# Single replacements in a nanobody against a NUDIX domain protein

The target is a NUDIX domain protein from Bacillota.

Target sequence: MKFNRTLTATVYIVNKDKVLLHNHKKYNTIFPVGGHIEADELPHEAALREAYEESGLKVNLYNDEKQLDLGRVQQLPRPINLLLENIGHEQENIDFIYFATTDTLNLRPGRGESSEFYWLTKEEIISNEDIKPHIREMALRALEYLS

Starting nanobody, numbered sequentially along the chain: QVQLVESGGGLVQAGDSLRLSCAASGRFLSLATFGWFRQALGKEREFVAVIRGSLSNTYYTDSVKGRFTISRDNAKNTVYLQMNSLKPEDTAVYYCARRRISTSDGGYSEDEYDYWGQGTQVTVSS

Backbone model:
């Protein structure tokens, strides 16, 4: 038996006291913007690209890692977390989790992307039973870090 | 594709009550912002009521406050407008609307809404 594992990048985007989630029409579930890391794409590049493609937002990734002078080696923005997500049918995502900020609530979703978005407060995330536990935990952490 | 279908309109007498229903397609009704708007013959469409966010924050235009109640039933994917003490001035086509981008505030202007129903006529005779 064999799992098909893919690399994904996910972005919890914060503006003030709100975090962005959306209704993914294919899976009919609430989660942050994100998607597959493409061939020859770095994880943080995928995070920025997916945020822009899905929401139209240009975001600032949170990175509290000390910047080192490593000569020819490039230090990349560290994801806040790495999650192994079982999505059924022997499929798993290795998900690079990023937090980010944006200056606006105004979205310009790309053609063919999710149809609905929700700017949610801490209280709304806590009270909503449709939000899965790992998404709730990461969304609350993003608000704690960045609001 | 999001679809909204209003029902429950009709002809009633002043002082009567009427409940409008808005059947919504899709899921996560509890997160979305829904509004009711109305358009009387020869007039611009105007805001009536909004229900916002997962905590069901509501707001009403002044002329209906205390008489109308917006609510929703997530299990039935339905938004309601309970209209009590109806007046001839309430005569209009009533529209349900849904925002593509929902927050816990706003929703007072029709340009904030992306999905609209076809409307249901409410006529209140004196």
């Amino acid at each position: 038996m064999k799992f098909n594992r893919t690399l994904t990048a996910t972005v919890y985007i914060v503006n003030k006291d709100k975090v962005l989630l959306h209704n993914h029409k294919k899976y009919n579930t609430i989660f942050p913007v994100g998607g597959h890391i493409e061939a020859d794409e770095l994880p943080h590049e995928a995070a920025l690209r997916e945020a822009y493609e899905e929401s139209g937002l240009k975001v600032n990734l949170y990175n509290d890692e000390k910047q080192l002078d490593l000569g020819r080696v490039q230090q990349l923005p560290r994801p806040i977390n790495l999650l192994l997500e079982n999505i059924g049918h022997e499929q798993e995502n290795i998900d690079f989790i990023y937090f980010a900020t944006t200056d606006t609530l105004n979205l310009r979703p790309g053609r063919g992307e999710s149809s609905e978005f929700y700017w949610l407060t801490k209280e709304e995330i806590i009270s909503n039973e449709d939000i899965k536990p790992h998404i709730r935990e990461m969304a609350l952490r993003a608000l704690e870090y960045l609001s | 594709q999001v679809q909204l279908v209003e029902s429950g309109g009709g002809l009633v007498q002043a002082g009567d009550s009427l409940r409008l229903s808005c059947a919504a397609s899709g899921r996560f009704l509890s997160l979305a912002t829904f509004g009711w708007f109305r358009q009387a013959l020869g007039k611009e469409r105007e805001f009536v009521a909004v229900i916002r966010g997962s905590l069901s924050n509501t707001y009403y235009t002044d002329s209906v406050k205390g008489r109308f109640t917006i609510s929703r039933d997530n299990a039935k994917n339905t938004v309601y407008l309970q209209m009590n003490s109806l007046k001839p001035e309430d005569t209009a086509v009533y529209y349900c609307a849904r925002r593509r981008i929902s927050t816990s505030d706003g929703g007072y202007s029709e340009d904030e809404y992306d999905y609209w129903g076809q409307g249901t006529q409410v006529t209140v005779s004196s």

None of these binders has been made or assayed, so all structures and binding effects are predictions.

## Variant 1: Phe28 to Asn

In the starting design, the first reference, binder Phe28 in CDR1 rests against target Asn23, Asn28, Thr29, Ile30 and Asp130. With Asn in its place, predicted binding gets worse.

The new side chain only grazes target Asn23, Ile30 and Tyr118. Binder Arg27 loses target Asn28, while binder Ser30 and Leu31 lose target Asn128. A small amide probably cannot cover the surface the ring does.

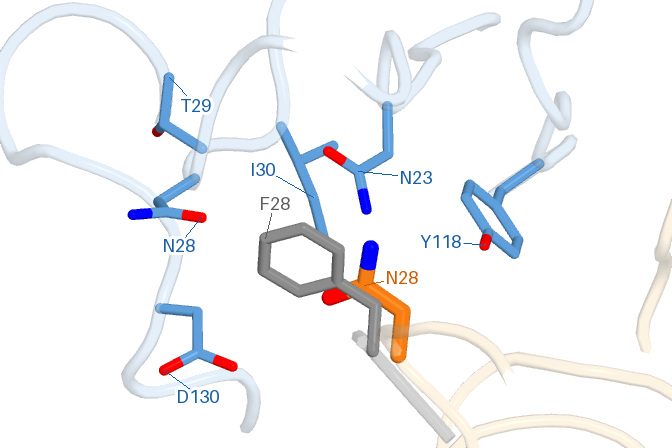
Binder Phe28 (gray) to Asn (orange), with target Asn23, Asn28, Thr29, Ile30, Tyr118 and Asp130 in blue. These views use one predicted model apiece and draw its polar contacts as dashes; only those that persist from model to model count as bonds in the text.

## Variant 2: Ile101 to Val

Binder Ile101 in CDR3 lies against target Leu107. For Val, the computed binding verdict is favorable, and this variant becomes the reference.

Val keeps target Leu107 and adds Phe117, although binder Ser30 and Leu31 lose target Asn128. The shorter branched side chain may sit more snugly on this hydrophobic patch.

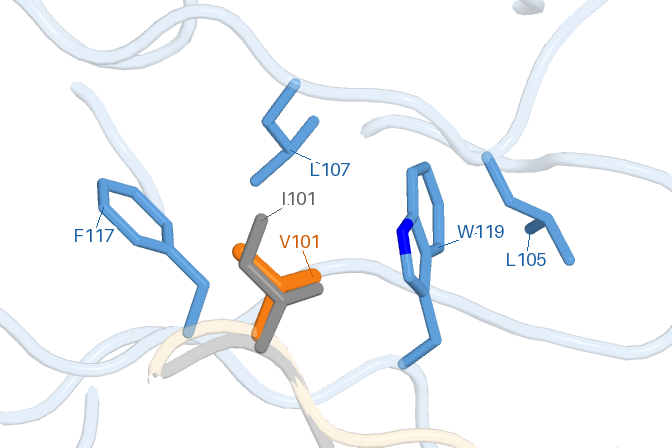
Ile101 to Val, with target Leu105, Leu107, Phe117 and Trp119.

## Variant 3: Phe28 to Glu

Binder Phe28 now contacts target Asn23, Asn28, Thr29 and Ile30. Glu appears to impair modelled binding, so Phe stays.

Glu meets target Asn23, Ile30 and Tyr118 but misses Asn28 and Thr29. Placing a carboxylate among these uncharged residues probably carries a desolvation cost.

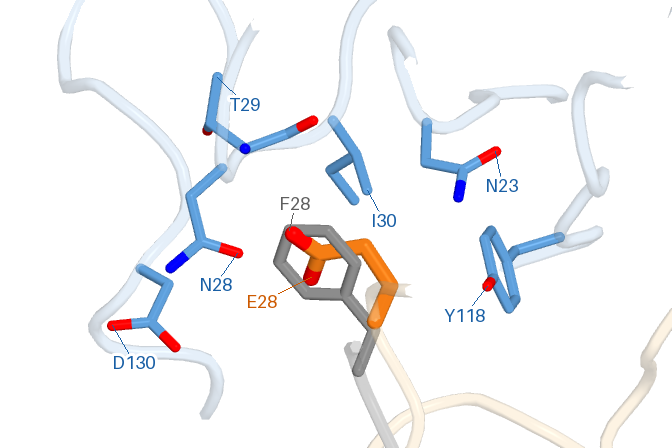
Phe28 to Glu, with target Asn23, Asn28, Thr29, Ile30 and Tyr118.

## Variant 4: Asp105 to Trp

Binder Asp105 in CDR3 forms a salt bridge with target Lys18. The Trp variant is predicted to be a severely compromised binder and is dropped.

It has no reliable placement on the target, so its contacts cannot be read. Both the lost charge and the added bulk may contribute.

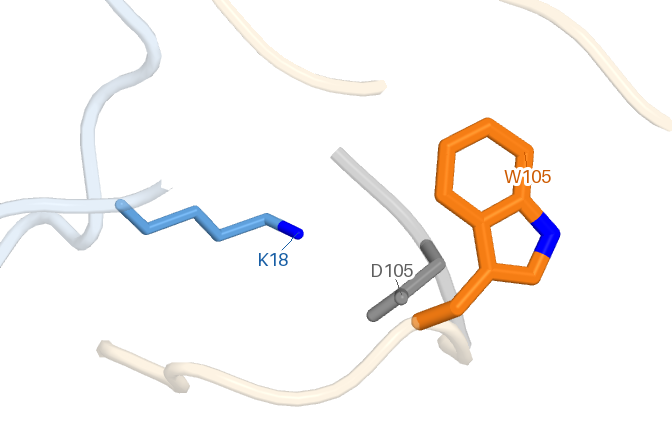
Asp105 to Trp, superimposed on the reference pose, with target Lys18.

## Variant 5: Arg100 to Ala

Binder Arg100 in CDR3 lies along target Pro109 and Glu116, hydrogen-bonds to the backbone of Glu113 and Ser115, and pairs its own backbone with that of Phe117. When it comes to Ala, expected binding gets worse, and the reference stands.

Of these contacts, only the backbone pairing survives. Binder Leu31 regains target Asn128 and binder Arg98 gains a hydrogen bond to target Tyr118, but these apparently cannot replace the long side chain's hold on the target loop.

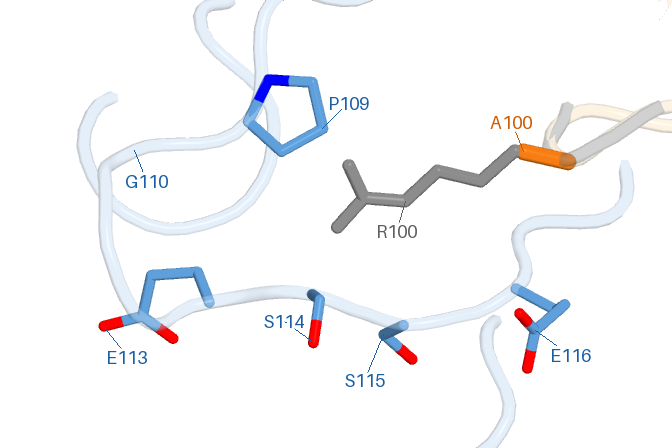
Arg100 to Ala, with target Pro109, Glu113, Ser115 and Glu116.

## Variant 6: Val101 to Leu

Binder Val101 sits against target Leu107 and Phe117. Looking at Leu, the predicted verdict is strongly unfavorable, and Val is retained.

No dependable bound arrangement emerges. Unlike Val and Ile, Leu lacks beta branching, which may help this stretch stay extended beside the target strand.

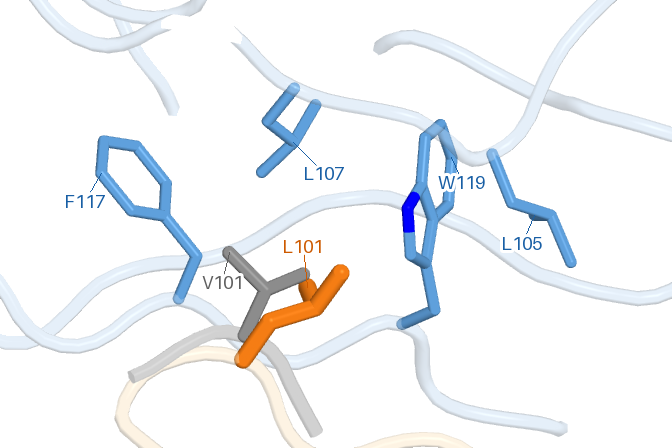
Val101 to Leu, with target Leu105, Leu107, Phe117 and Trp119.

## Variant 7: Ala32 to Pro

Binder Ala32 in CDR1 makes only glancing contact with target Tyr118. Pro appears to impair computed binding greatly and is discarded.

The geometry of the complex becomes uncertain. Proline restricts the backbone and removes an amide hydrogen, so it may distort the loop.

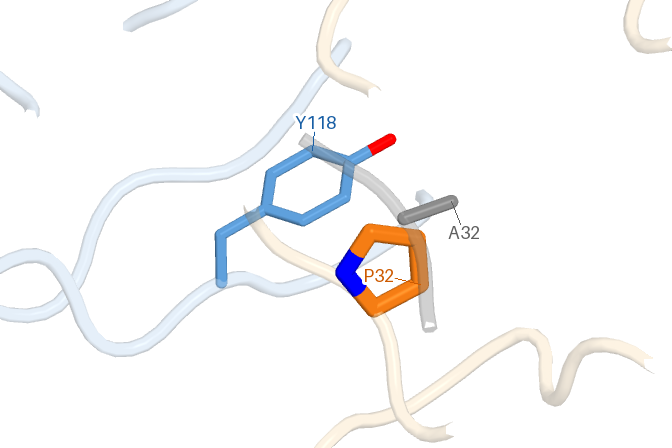
Ala32 to Pro, with target Tyr118.

## Variant 8: Ser104 to Leu

Binder Ser104 in CDR3 brushes target Lys18 and Thr121. In the prediction, the Leu variant behaves as a much poorer binder, so Ser stays.

Leu reaches target Glu124, but the salt bridge from binder Asp105 to target Lys18 disappears. The larger side chain plausibly shifts the loop, trading a charge pair for a poorly matched contact.

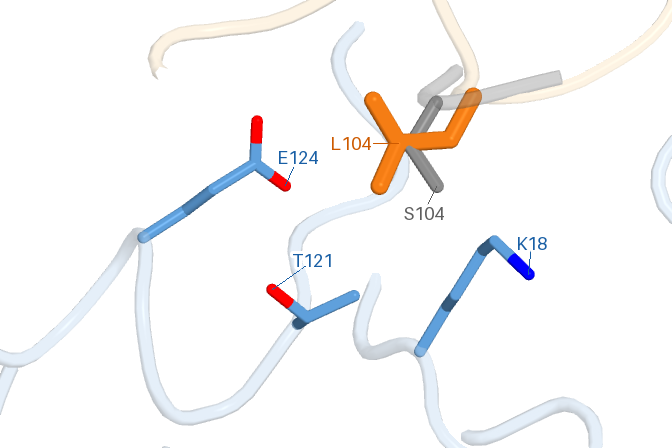
Ser104 to Leu, with target Lys18, Thr121 and Glu124.

## Variant 9: Arg98 to Tyr

Binder Arg98 in CDR3 makes a salt bridge with target Glu116. With Tyr, predicted binding gets far worse, and the reference is unchanged.

Tyr leans on the same glutamate and hydrogen-bonds to it. A neutral hydroxyl on a rigid ring seems a poor substitute for a flexible positive charge.

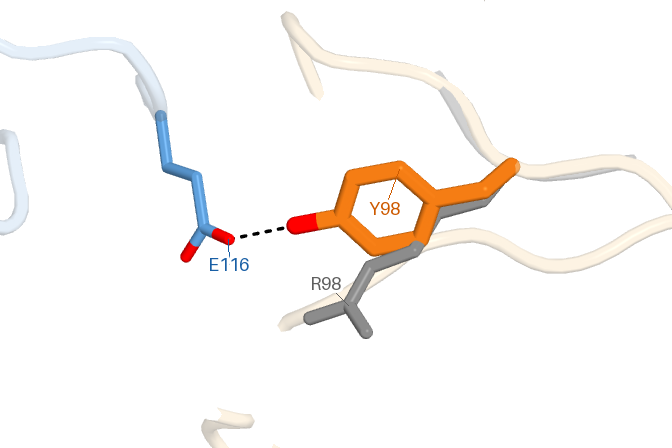
Arg98 to Tyr, with target Glu116.

## Variant 10: Val101 to Tyr

Binder Val101 still contacts target Leu107 and Phe117. For Tyr, the modelled binding verdict is strongly unfavorable, and Val remains.

The nanobody cannot be placed with confidence. As with Leu, the likely difficulty is a larger side chain without beta branching.

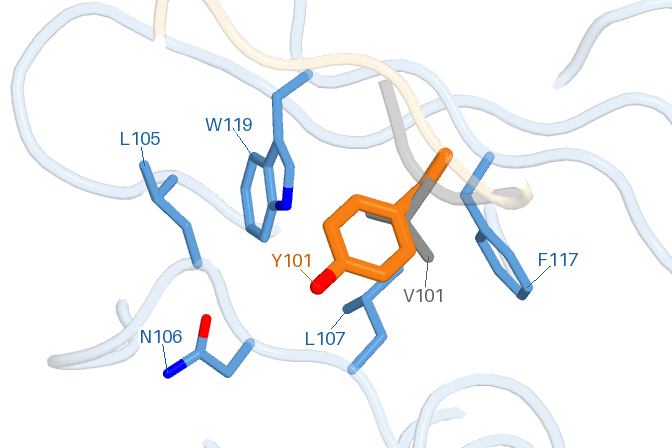
Val101 to Tyr, with target Leu105, Leu107, Phe117 and Trp119.

## Variant 11: Arg99 to Ala

Binder Arg99 in CDR3 has only marginal contact with target Glu116. Ala appears to improve predicted binding and joins Val101 in the reference.

Its contact with that glutamate is equally marginal, so the interface does not explain the gain. Less crowding of positive charge between binder Arg98 and Arg100 is one possibility.

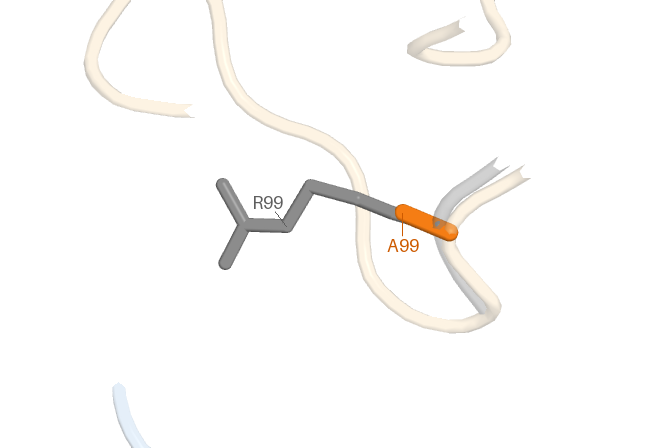
Arg99 to Ala, with no target residue near enough to draw.

## Variant 12: Phe28 to Glu

In the reference carrying Ala99, binder Phe28 covers target Asn23, Asn28, Thr29 and Ile30. The Glu variant is computed to be a compromised binder and is set aside.

This time Glu merely skims target Asn23 and Tyr118. Together with the Asn result, this suggests that the patch prefers a broad nonpolar side chain.

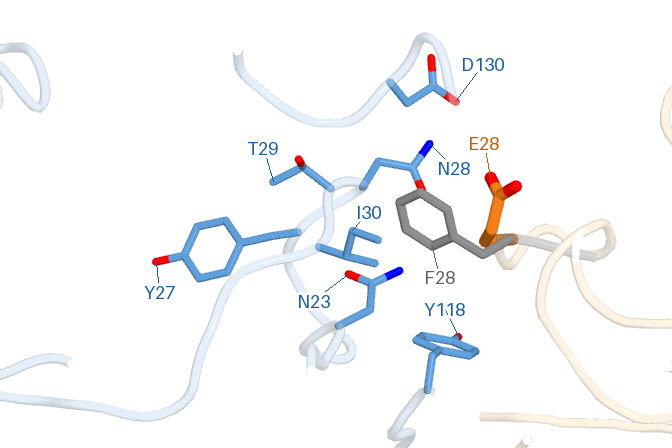
Phe28 to Glu, with target Asn23, Tyr27, Asn28, Thr29, Ile30 and Tyr118.

## Variant 13: Thr103 to Glu

Binder Thr103 in CDR3 lightly contacts target Lys18 and Trp119. When it comes to Glu, modelled binding gets worse, so Thr is kept.

Glu grazes target Leu105 and Trp119 and forms no salt bridge with Lys18. These faint contacts explain little, though an unpaired charge near hydrophobic residues may be costly.

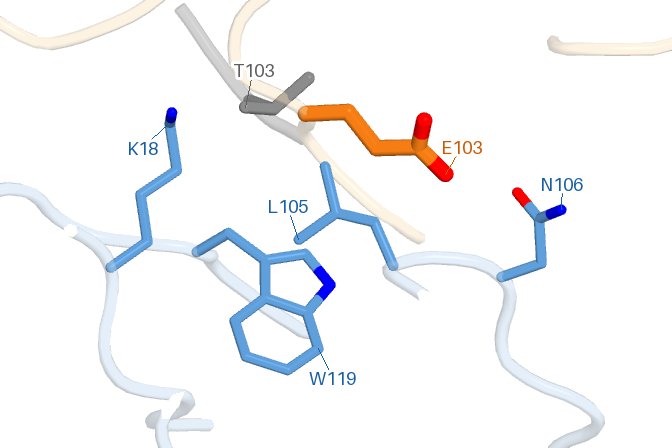
Thr103 to Glu, with target Lys18, Leu105, Asn106 and Trp119.

## Variant 14: Leu55 to Phe

Binder Leu55 in CDR2 has no consistent target contact in the reference. Looking at Phe, the predicted verdict is favorable, and it is carried forward with Ala99 and Val101.

The ring lies across Glu123, Glu124 and Ser127 of a target helix, and binder Ser54 adds close contact with target Glu124. The larger, flatter side chain probably spans a gap that Leu leaves open.

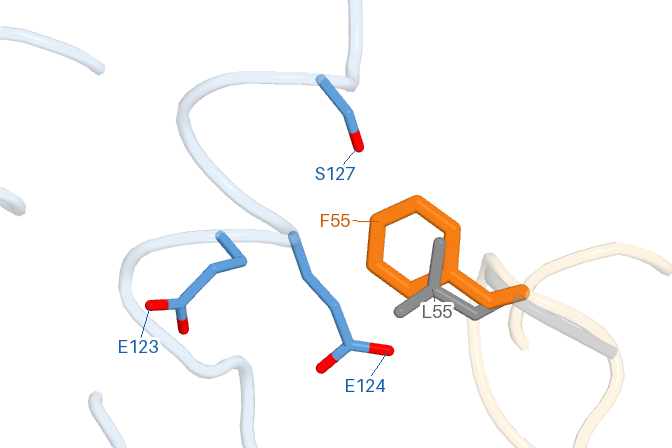
Leu55 to Phe, with target Glu123, Glu124 and Ser127.

## Variant 15: Ser54 to Gly

Binder Ser54 in CDR2 nestles against target Glu124, hydrogen-bonding through both backbone and side chain. Gly appears to impair predicted binding severely and is not kept.

Both bonds vanish, leaving only a faint contact. Binder Phe28, Phe55 and Arg100 lose packing with target Asn28, Ser127 and Glu113 respectively, while binder Arg27 and Thr103 gain target Asn28 and Trp119. Losing the hydroxyl and loosening the backbone probably unseats CDR2.

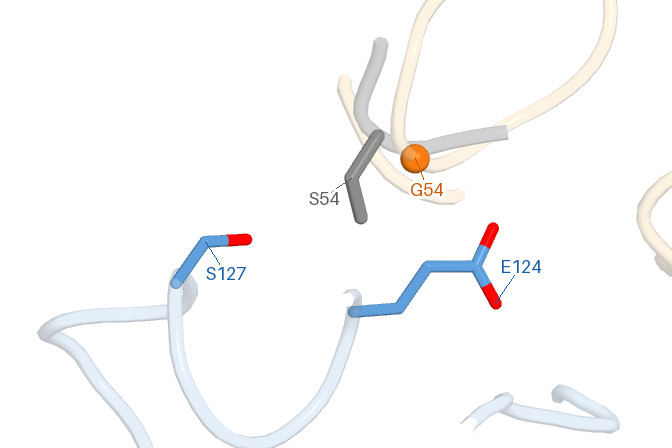
Ser54 to Gly, with target Glu124 and Ser127.

## Variant 16: Asp105 to Gln

Binder Asp105 still pairs with target Lys18. The Gln variant is predicted to be a weaker binder, and Asp stays.

Gln hardly reaches the lysine, and binder Arg100 loses packing with target Glu113. Since neutral Gln and Trp both fall short, the negative charge likely matters.

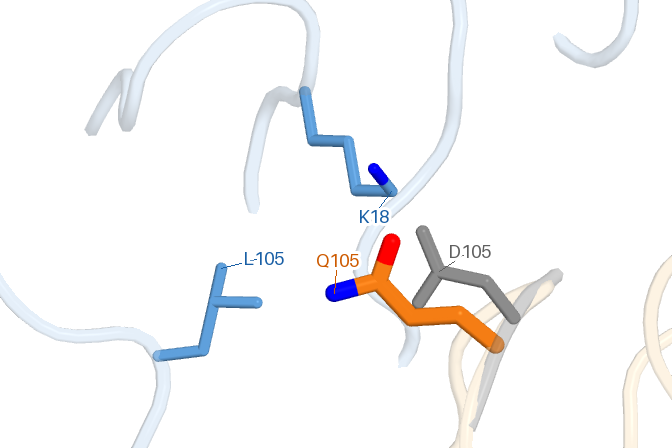
Asp105 to Gln, with target Lys18 and Leu105.

## Variant 17: Ser102 to Gln

Binder Ser102 in CDR3 shares backbone hydrogen bonds with target Phe117 and Trp119 and sits against Tyr118. With Gln, computed binding gets much worse, so the reference holds.

All those local contacts persist, but binder Leu31, Phe55 and Arg100 lose packing with target Ile30, Ser127 and Glu113 respectively. The longer side chain may wedge the surfaces apart.

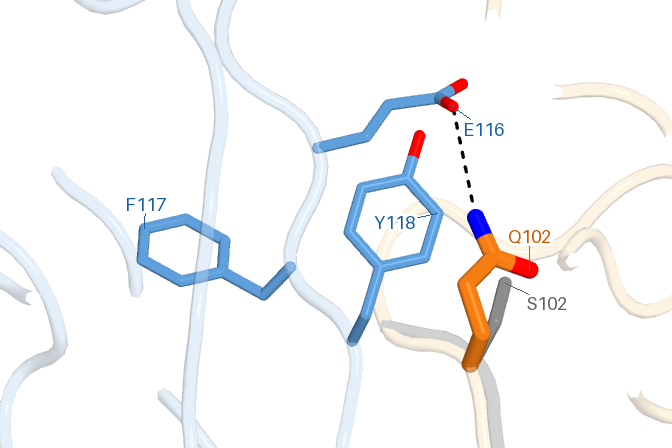
Ser102 to Gln, with target Glu116, Phe117 and Tyr118.

## Variant 18: Gly53 to Ser

Binder Gly53 in CDR2 just brushes target Glu124. For Ser, the predicted binding verdict is strongly unfavorable, and Gly remains.

Ser adds a hydrogen bond to that glutamate, and binder Leu31 gains target Leu120. The other gains and losses match those seen away from the replaced residue in Ser54 to Gly. The loop may need glycine's compactness or backbone freedom, with the new bond coming at the price of a shifted interface.

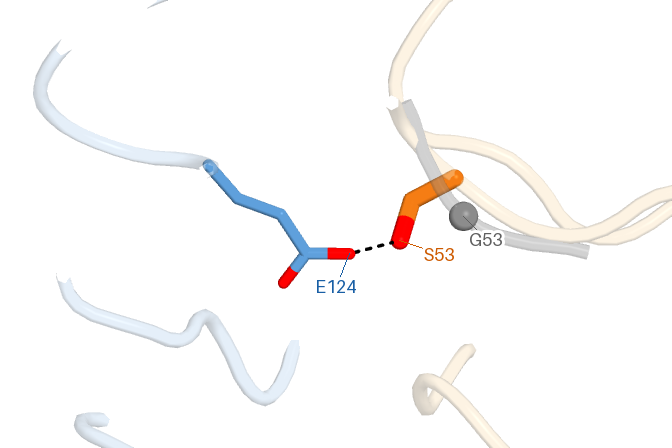
Gly53 to Ser, with target Glu124.

## The final design

The best design combines Leu55 to Phe, Arg99 to Ala and Ile101 to Val. Its predicted binding is far better than that of the starting nanobody, and its interface is modelled with confidence.

Final sequence: QVQLVESGGGLVQAGDSLRLSCAASGRFLSLATFGWFRQALGKEREFVAVIRGSFSNTYYTDSVKGRFTISRDNAKNTVYLQMNSLKPEDTAVYYCARARVSTSDGGYSEDEYDYWGQGTQVTVSS

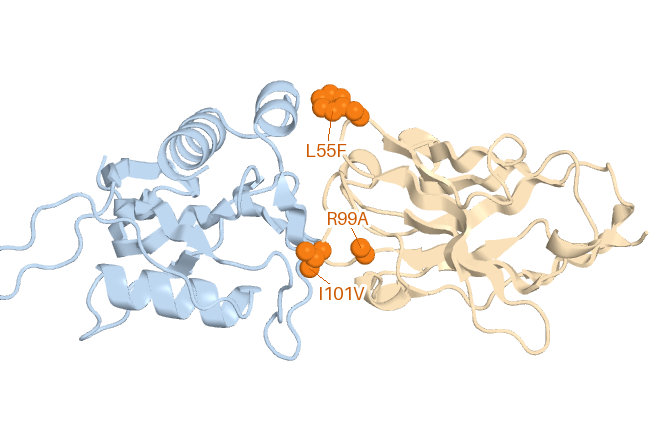
The final complex, with the target pale blue, the binder pale orange and the replaced side chains Phe55, Ala99 and Val101 as orange spheres.

## What this target wants from a binder

The predictions favor a CDR3 that pairs its backbone with the target strand at Phe117 and Trp119, through binder positions 100 and 102. Along this stretch they prefer Arg100 to hold the adjoining target loop, a compact beta-branched Val101 against target Leu107 and Phe117, and a small Ser102. Complementary charges flank it, with binder Arg98 facing target Glu116 and binder Asp105 facing target Lys18. At binder position 99, Ala is preferred to Arg for reasons the contacts leave open.

In the other loops, the predictions favor aromatic rings, with binder Phe28 on the patch around target Ile30 and binder Phe55 on the target helix. Binder Ser54 supplies hydrogen bonds to target Glu124.

They disfavor neutralizing either salt bridge, trimming binder Arg100 or Ser54, and placing Asn or Glu at binder position 28, Pro at 32 or Glu at 103. The larger side chains tried at binder positions 53, 101, 102 and 104 are also predicted to weaken binding, even where they make a new contact.